A histidine on a strand of the Rho-binding antiterminator from Pseudoteredinibacter isoporae marks the site considered here, alongside a loop leucine and a lysine and glutamate pair. The binder is a nanobody, and both chains are numbered sequentially, without an antibody scheme. All structures and binding changes are computed predictions, not measurements.

Target: MLSCQIYDVLELCCIYHLAIKVELESGQCVHGVPSDLGKDHSGDEILEILLHAVPSKTKHAIKLSQIVSIEALVQNPHFDKVEFLPENKK

Starting nanobody: QVQLVESGGGLVQAGGSLRLSCAASGSISSIALMGWYRQAPGKQREVVATSLDEDETHYADSVKGRFTISRDNDKNTVDLQMNNLKPEDTADYYCRADVDVSGNRYSEYWGQGTQVTVSS

Backbone model:
Amino acid sequence: MLSCQIYDVLELCCIYHLAIKVELESGQCVHGVPSDLGKDHSGDEILEILLHAVPSKTKHAIKLSQIVSIEALVQNPHFDKVEFLPENKK
Amino acid sequence: QVQLVESGGGLVQAGGSLRLSCAASGSISSIALMGWYRQAPGKQREVVATSLDEDETHYADSVKGRFTISRDNDKNTVDLQMNNLKPEDTADYYCRADVDVSGNRYSEYWGQGTQVTVSS
């Protein structure tokens, strides 16, 4: 379960279309513009994000439980980088 | 394994223009992000402009309309055209690239910086 502060940051990213770097538990990093928060067909919470890959943007769903951190790639008044602490993922 | 080389800094009068250039070289599988950051004396480093791909760019509010980022994925270069420069643009400018060397992981690489001084 993620803290309310983390949910608020994710919602702001979606509302303001803030470009972010997402670090996953696998060590993988993805770059893109979030579009929505939701749940997949199994009920897992997801971030919908337009990922940038050559040649074009593609829409992906990232399970929130897999995220280690997000970094803002655009100047904004809300955050620079947010770590998803282990206790916030219980 | 990856080096970023910056060029184009210098001294310019207010209202003038400079073009910064950055080239990434080394063991590169792909590059997700290229961008320009700056740090003025006594301030934190801040994002100036980023390119997630050739057609997805983002700018700090203070530079919108004056600065243009451009990226060439064939040459692995990113340029920053800076027009109508102001004294508050004075800073060390750093190139950043998030590079995938070994597949499926992007690491941050930074240039050594290039100084831009805008005199009034």
């Amino acid at each position: 379960m993620l803290s309310c502060q983390i949910y608020d940051v994710l919602e702001l990213c979606c509302i303001y279309h803030l470009a972010i770097k997402v670090e996953l538990e696998s060590g993988q990093c993805v770059h893109g513009v979030p579009s929505d928060l939701g749940k997949d067909h199994s009920g897992d919470e997801i971030l919908e994000i337009l990922l940038h890959a050559v040649p074009s943007k593609t829409k992906h769903a990232i399970k929130l439980s897999q995220i280690v951190s997000i970094e803002a790639l655009v100047q904004n008044p809300h955050f620079d980088k947010v770590e998803f602490l282990p206790e916030n993922k219980k | 394994q990856v080096q970023l080389v910056e060029s184009g800094g210098g001294l310019v009068q207010a209202g003038g223009s400079l073009r910064l250039s950055c080239a990434a070289s080394g063991s590169i599988s792909s590059i997700a992000l290229m961008g320009w950051y700056r740090q003025a004396p006594g301030k934190q480093r801040e994002v100036v402009a980023t390119s997630l791909d050739e057609d997805e760019t983002h700018y700090a509010d203070s530079v919108k309309g004056r600065f243009t980022i451009s990226r060439d994925n064939d040459k692995n270069t990113v340029d920053l055209q800076m027009n109508n420069l102001k004294p508050e643009d004075t800073a060390d400018y750093y190139c950043r690239a998030d590079v995938d060397v070994s597949g499926n992981r992007y690491s941050e690489y930074w240039g050594q910086g290039t100084q831009v001084t805008v005199s009034s």

Initially, binder Ala32, Leu52, Asp98 and Tyr106 surround that histidine, target His31. Every change below is made to the binder's running best.

## Mutant 1

With phenylalanine in place of Leu33, the mutant is predicted to be a far better binder than the starting design. This CDR1 leucine rests against target Leu73, while phenylalanine also reaches His31, suggesting that the ring fills the space between them. The change is kept.

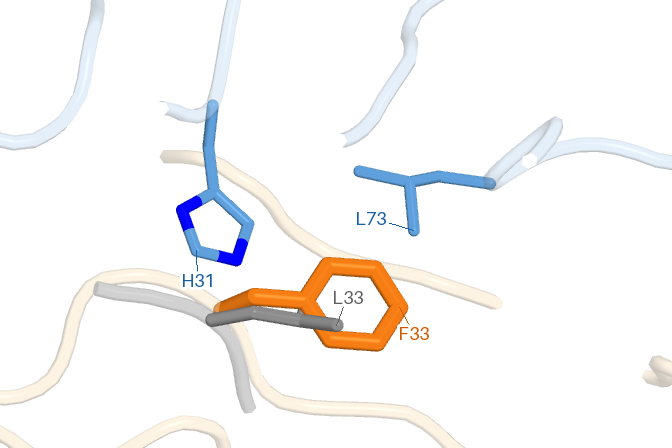
Phenylalanine (orange) in place of Leu33 (gray), with target His31 and Leu73 (blue). The close-ups each come from a single predicted structure, whose polar contacts are dashed; some don't hold up in repeat predictions, and the text doesn't count them.

## Mutant 2

With lysine in place of Glu56, Arg105 and Tyr106, and glycine in place of Arg96, the modelled interface binds far worse. No reliable pose emerges. Removing Arg96's salt bridge to target Glu71 and Tyr106's packing against His31 may contribute.

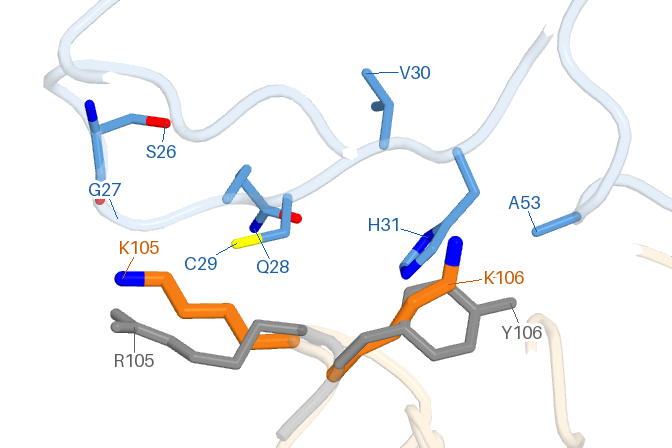
Lysines in place of Arg105 and Tyr106, overlaid on the earlier pose near target Gly27 and His31.

## Mutant 3

For isoleucine in place of Thr57 and glycine in place of Val101, the predicted binding outlook is positive. Neither position steadily touches the target before or after, and binder Val47 leaves target Gln75, so the contacts do not explain the gain. Both changes carry forward.

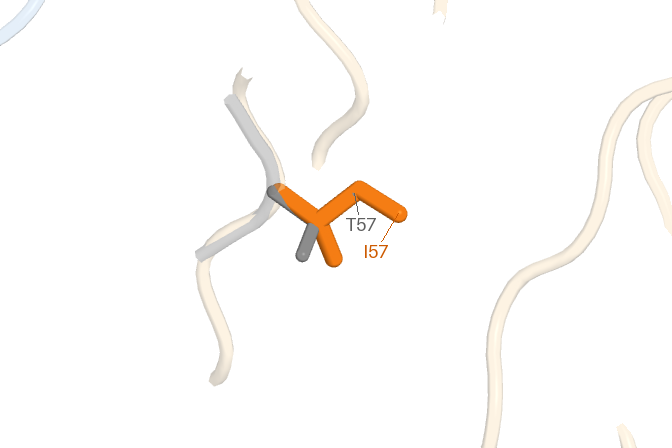
Isoleucine in place of Thr57, with no target residue nearby.

## Mutant 4

With serine in place of Ala32, the mutant is expected to bind less strongly. Serine keeps alanine's packing against target His31 and adds a hydrogen bond, which may not repay the cost of removing water from the hydroxyl.

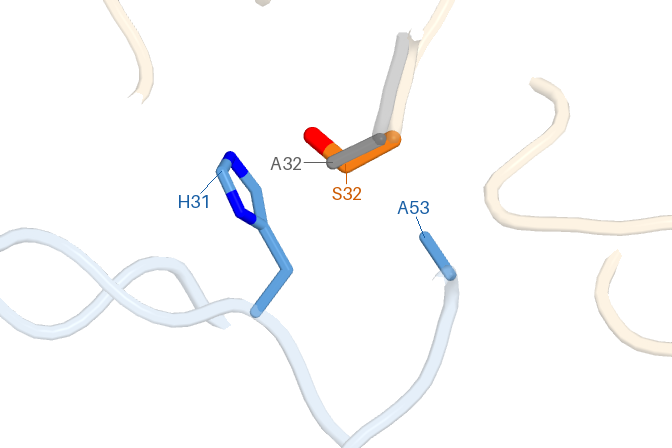
Serine in place of Ala32, with target His31 and Ala53.

## Mutant 5

With leucine back in place of Phe33, the predicted hold on the target is far looser. Both residues touch only target Leu73 in this comparison, leaving the loss unexplained by contacts, but the preference for phenylalanine recurs.

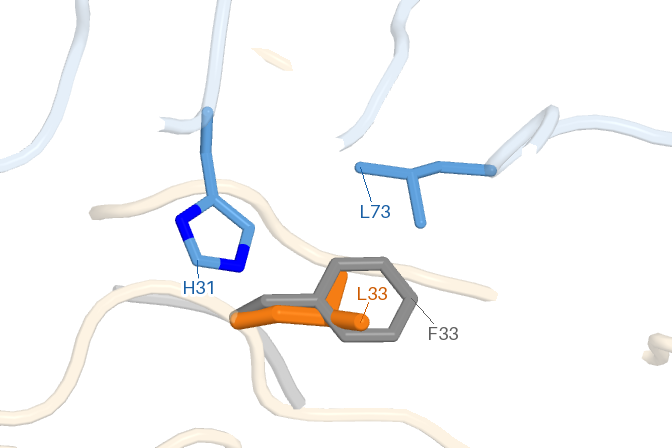
Leucine in place of Phe33, with target His31 and Leu73.

## Mutant 6

Between the running best and a mutant with tyrosine in place of Asp53, the better predicted binder is the running best. The ring lies against target His31 and His52 but lacks aspartate's hydrogen bond to His52. Binder Glu108 also loses its salt bridge to target Lys21, and the added packing apparently cannot compensate.

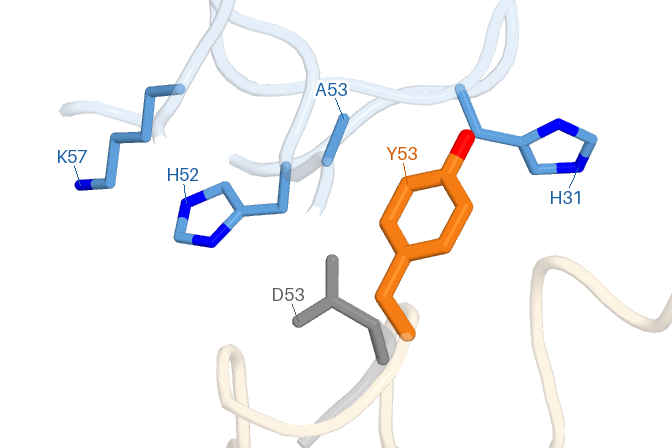
Tyrosine in place of Asp53, with target His31, His52 and Lys57.

## Mutant 7

With valine in place of Thr50, glutamate in place of Asp53, aspartate in place of Glu56 and leucine in place of Tyr106, the computed interface binds far worse. Positions 50 and 106 lose their hydrogen bonds to the target backbone at Leu73 and Ala53, respectively. The shorter Asp56 leaves target Val33, while Glu53 still bonds to target His52. No single cause is isolated.

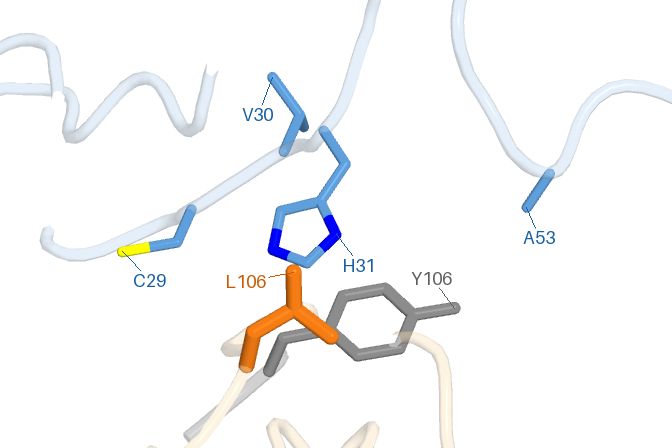
Leucine in place of Tyr106, with target Cys29, Val30, His31 and Ala53.

## Mutant 8

For glutamine in place of Val99, isoleucine in place of Gly103, glycine in place of Asn104 and serine in place of Tyr106, the modelled binding outlook is positive. Where tyrosine met target His31 and Ala53, Ser106 sits against Gln28 and Cys29 and hydrogen-bonds to the Cys29 backbone. The backbones of binder Gly104 and Gly101 bond to target Gln28 and Cys29, respectively, while Gln99 and Ile103 only graze the target. CDR3 seems to fit this strand better, and all four changes are kept.

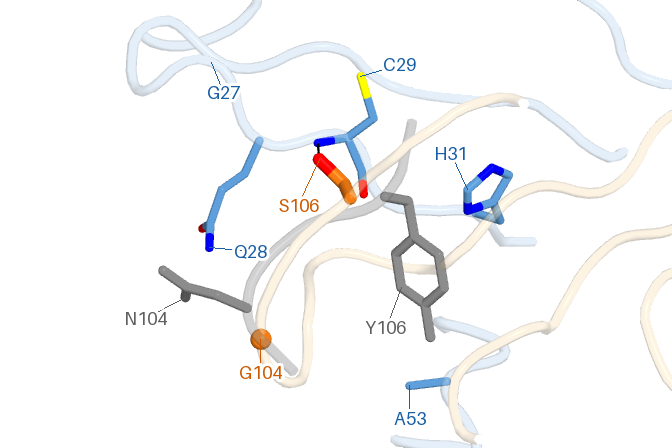
Serine in place of Tyr106 and glycine in place of Asn104, with target Gln28, Cys29 and His31.

## Mutant 9

With valine in place of Phe33, glycine in place of Asp55, threonine in place of Ser102 and lysine in place of Ser106, binding is expected to be much weaker. Val33 falls short of target Leu73, Gly55 forfeits a salt bridge to target Lys57, and Lys106 leaves target Gln28 and Cys29. Position 102 stays peripheral. Any of these losses could matter.

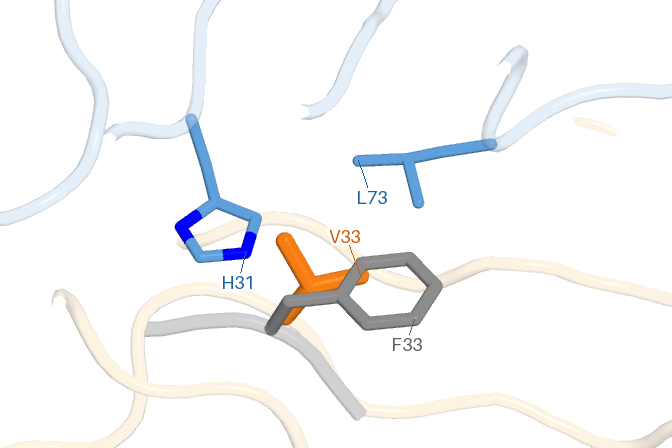
Valine in place of Phe33, with target His31 and Leu73.

## Mutant 10

With arginine in place of Ser106, the predicted hold is looser. Serine's packing against target Gln28 and Cys29 and its bond to the backbone vanish, and arginine finds no lasting partner. This arrangement of CDR3 probably suits a small polar side chain.

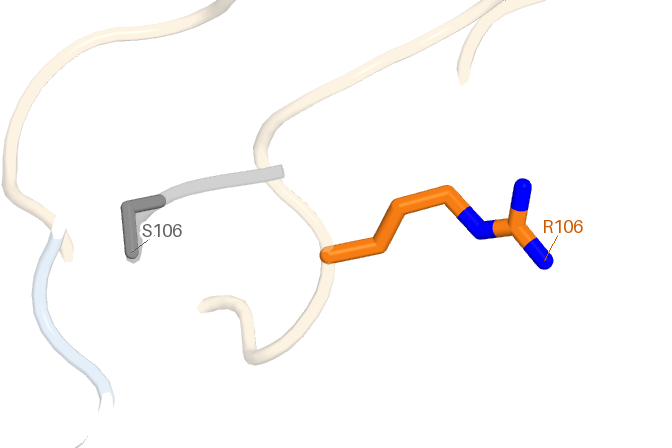
Arginine in place of Ser106, with the old binder overlaid on the new pose and no target residue nearby.

## Mutant 11

Against a mutant with isoleucine in place of Ser102, the running best is the better predicted binder. Serine only brushes target Val30 and Ala53, whereas isoleucine settles against Val30 and Leu51. However, binder Asp53 loses its salt bridge to target Lys57, which may outweigh that packing.

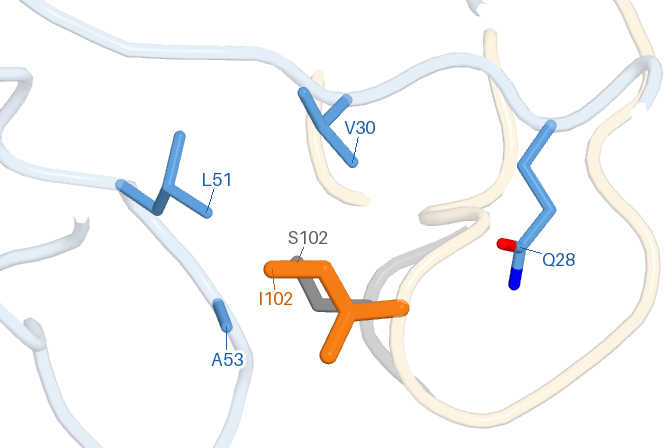
Isoleucine in place of Ser102, with target Val30, Leu51 and Ala53.

## Mutant 12

With isoleucine in place of Thr50 and tyrosine in place of His58, the modelled interface binds far worse. Both new CDR2 side chains touch the target, but the hydrogen bonds to its backbone at Leu73 and Gln75 disappear. Bulk seems a poor substitute for polar anchoring on this loop.

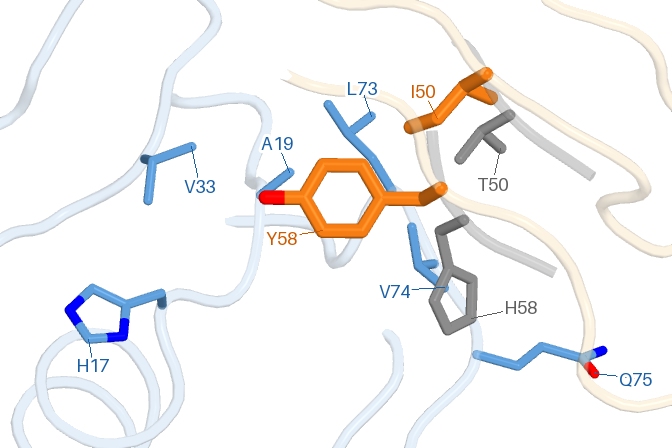
Isoleucine in place of Thr50 and tyrosine in place of His58, with target Ala19, Leu73, Val74 and Gln75.

## Mutant 13

For alanine in place of Ser29, the predicted binding outlook is neutral. Serine merely skims target Val54 and alanine makes no steady contact, so little seems at stake. The running best retains serine.

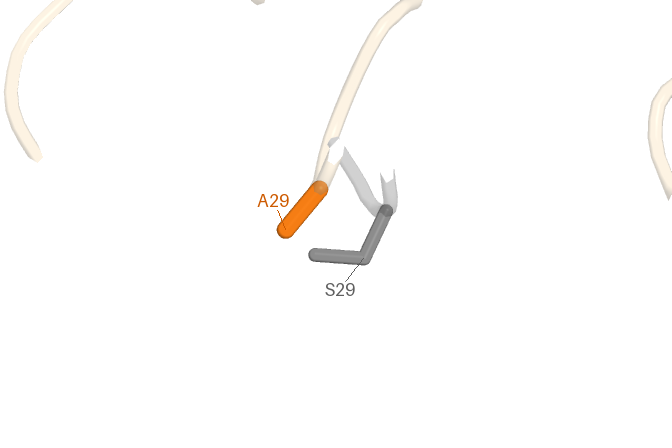
Alanine in place of Ser29, with no target residue nearby.

## Mutant 14

With isoleucine in place of Phe33 and glycine in place of Leu52, the mutant is expected to bind far less strongly. It cannot be placed reliably on the target. Phe33 covers target His31 and Leu73, and Leu52 covers target His31, Gly32 and His52, so shrinking both plausibly hollows out the interface.

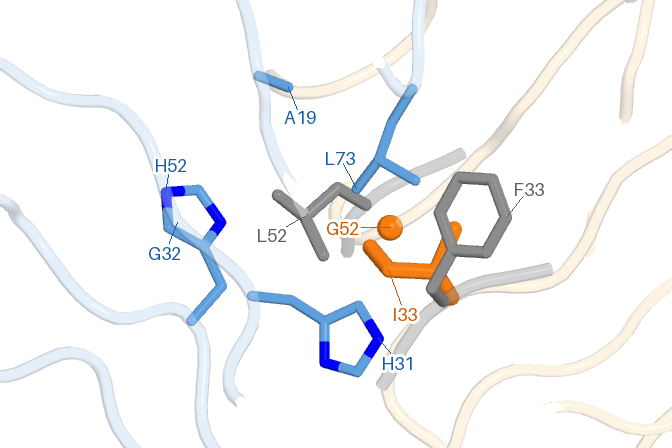
Isoleucine in place of Phe33 and glycine in place of Leu52, overlaid on the earlier pose near target His31, His52 and Leu73.

## Mutant 15

This mutant has methionine in place of Phe33, glutamate in place of Asp55, phenylalanine in place of His58 and tryptophan in place of Asp100. The running best is by far the better predicted binder. The new pose is uncertain, so the cause remains open. Candidates include losing the Phe33 ring, His58's hydrogen bond to target Gln75, and Asp100's bonds to the side chain and backbone of target His31.

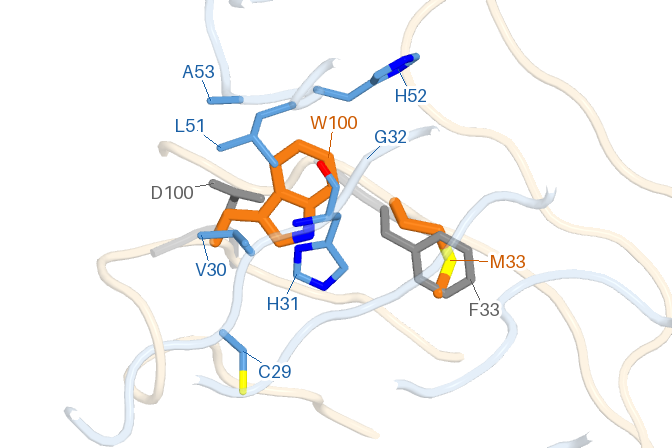
Tryptophan in place of Asp100 and methionine in place of Phe33, overlaid on the earlier pose near target Val30, His31 and Leu73.

## Mutant 16

With glutamate in place of Asp55 and lysine in place of Glu108, the computed interface binds far worse. Glu55 preserves the salt bridge to target Lys57, while position 108 switches partners from target Lys21 to Glu71. That new pairing apparently cannot offset the losses, which include binder Asp53's bridge to target Lys57 and Ser106's contacts with target Cys29.

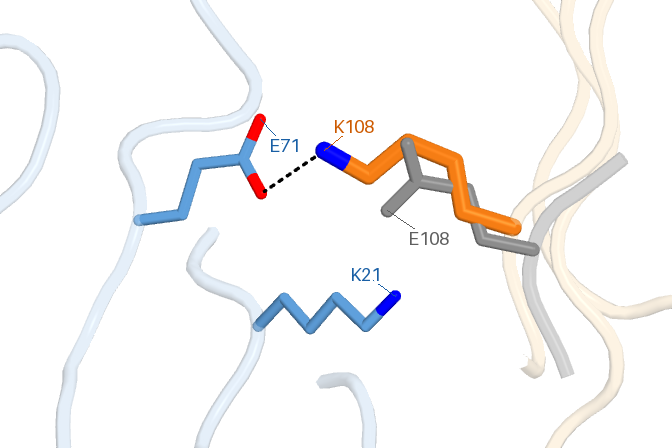
Lysine in place of Glu108, with target Lys21 and Glu71.

## Mutant 17

With valine in place of Asp53, the predicted hold is looser. Aspartate hydrogen-bonds to target His52 and pairs with Lys57, while nonpolar valine can do neither and hardly reaches His52. As with tyrosine here, losing the carboxylate is the likely cost.

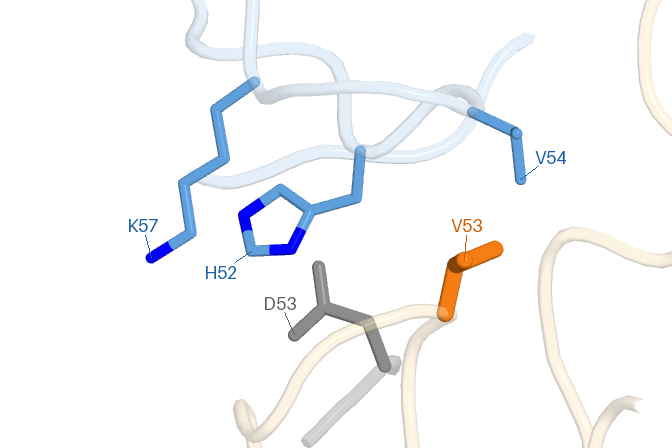
Valine in place of Asp53, with target His52, Val54 and Lys57.

## The resulting design

The overall best is mutant 8, which carries Phe33, Ile57, Gln99, Gly101, Ile103, Gly104 and Ser106. Its interface is confidently modelled, and it is predicted to bind far better than the start.

Final nanobody: QVQLVESGGGLVQAGGSLRLSCAASGSISSIAFMGWYRQAPGKQREVVATSLDEDEIHYADSVKGRFTISRDNDKNTVDLQMNNLKPEDTADYYCRADQDGSIGRSSEYWGQGTQVTVSS

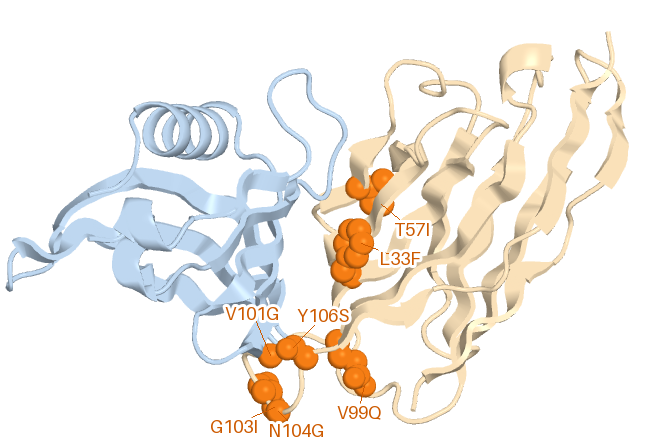
The final complex, with the target pale blue, the binder pale orange and side chains differing from the start as orange spheres.

The predictions most clearly favor phenylalanine at binder position 33, against target His31 and Leu73. Single changes also support aspartate at 53, facing target His52 and Lys57, serine over arginine at 106, beside target Cys29, and alanine over serine at 32.

Less directly, combined changes favor hydrophobic Leu52 and acidic Asp100 around target His31, hydrogen-bonding Thr50 and His58 along the target's Leu73 to Gln75 loop, and glycines at 101 and 104 beside its Gln28 and Cys29. They also favor keeping binder Arg96 and Glu108 opposite target Glu71 and Lys21. The predictions argue against smaller aliphatic residues at 33, long basic residues at 106, and added bulk that costs a salt bridge or a hydrogen bond to the target's backbone.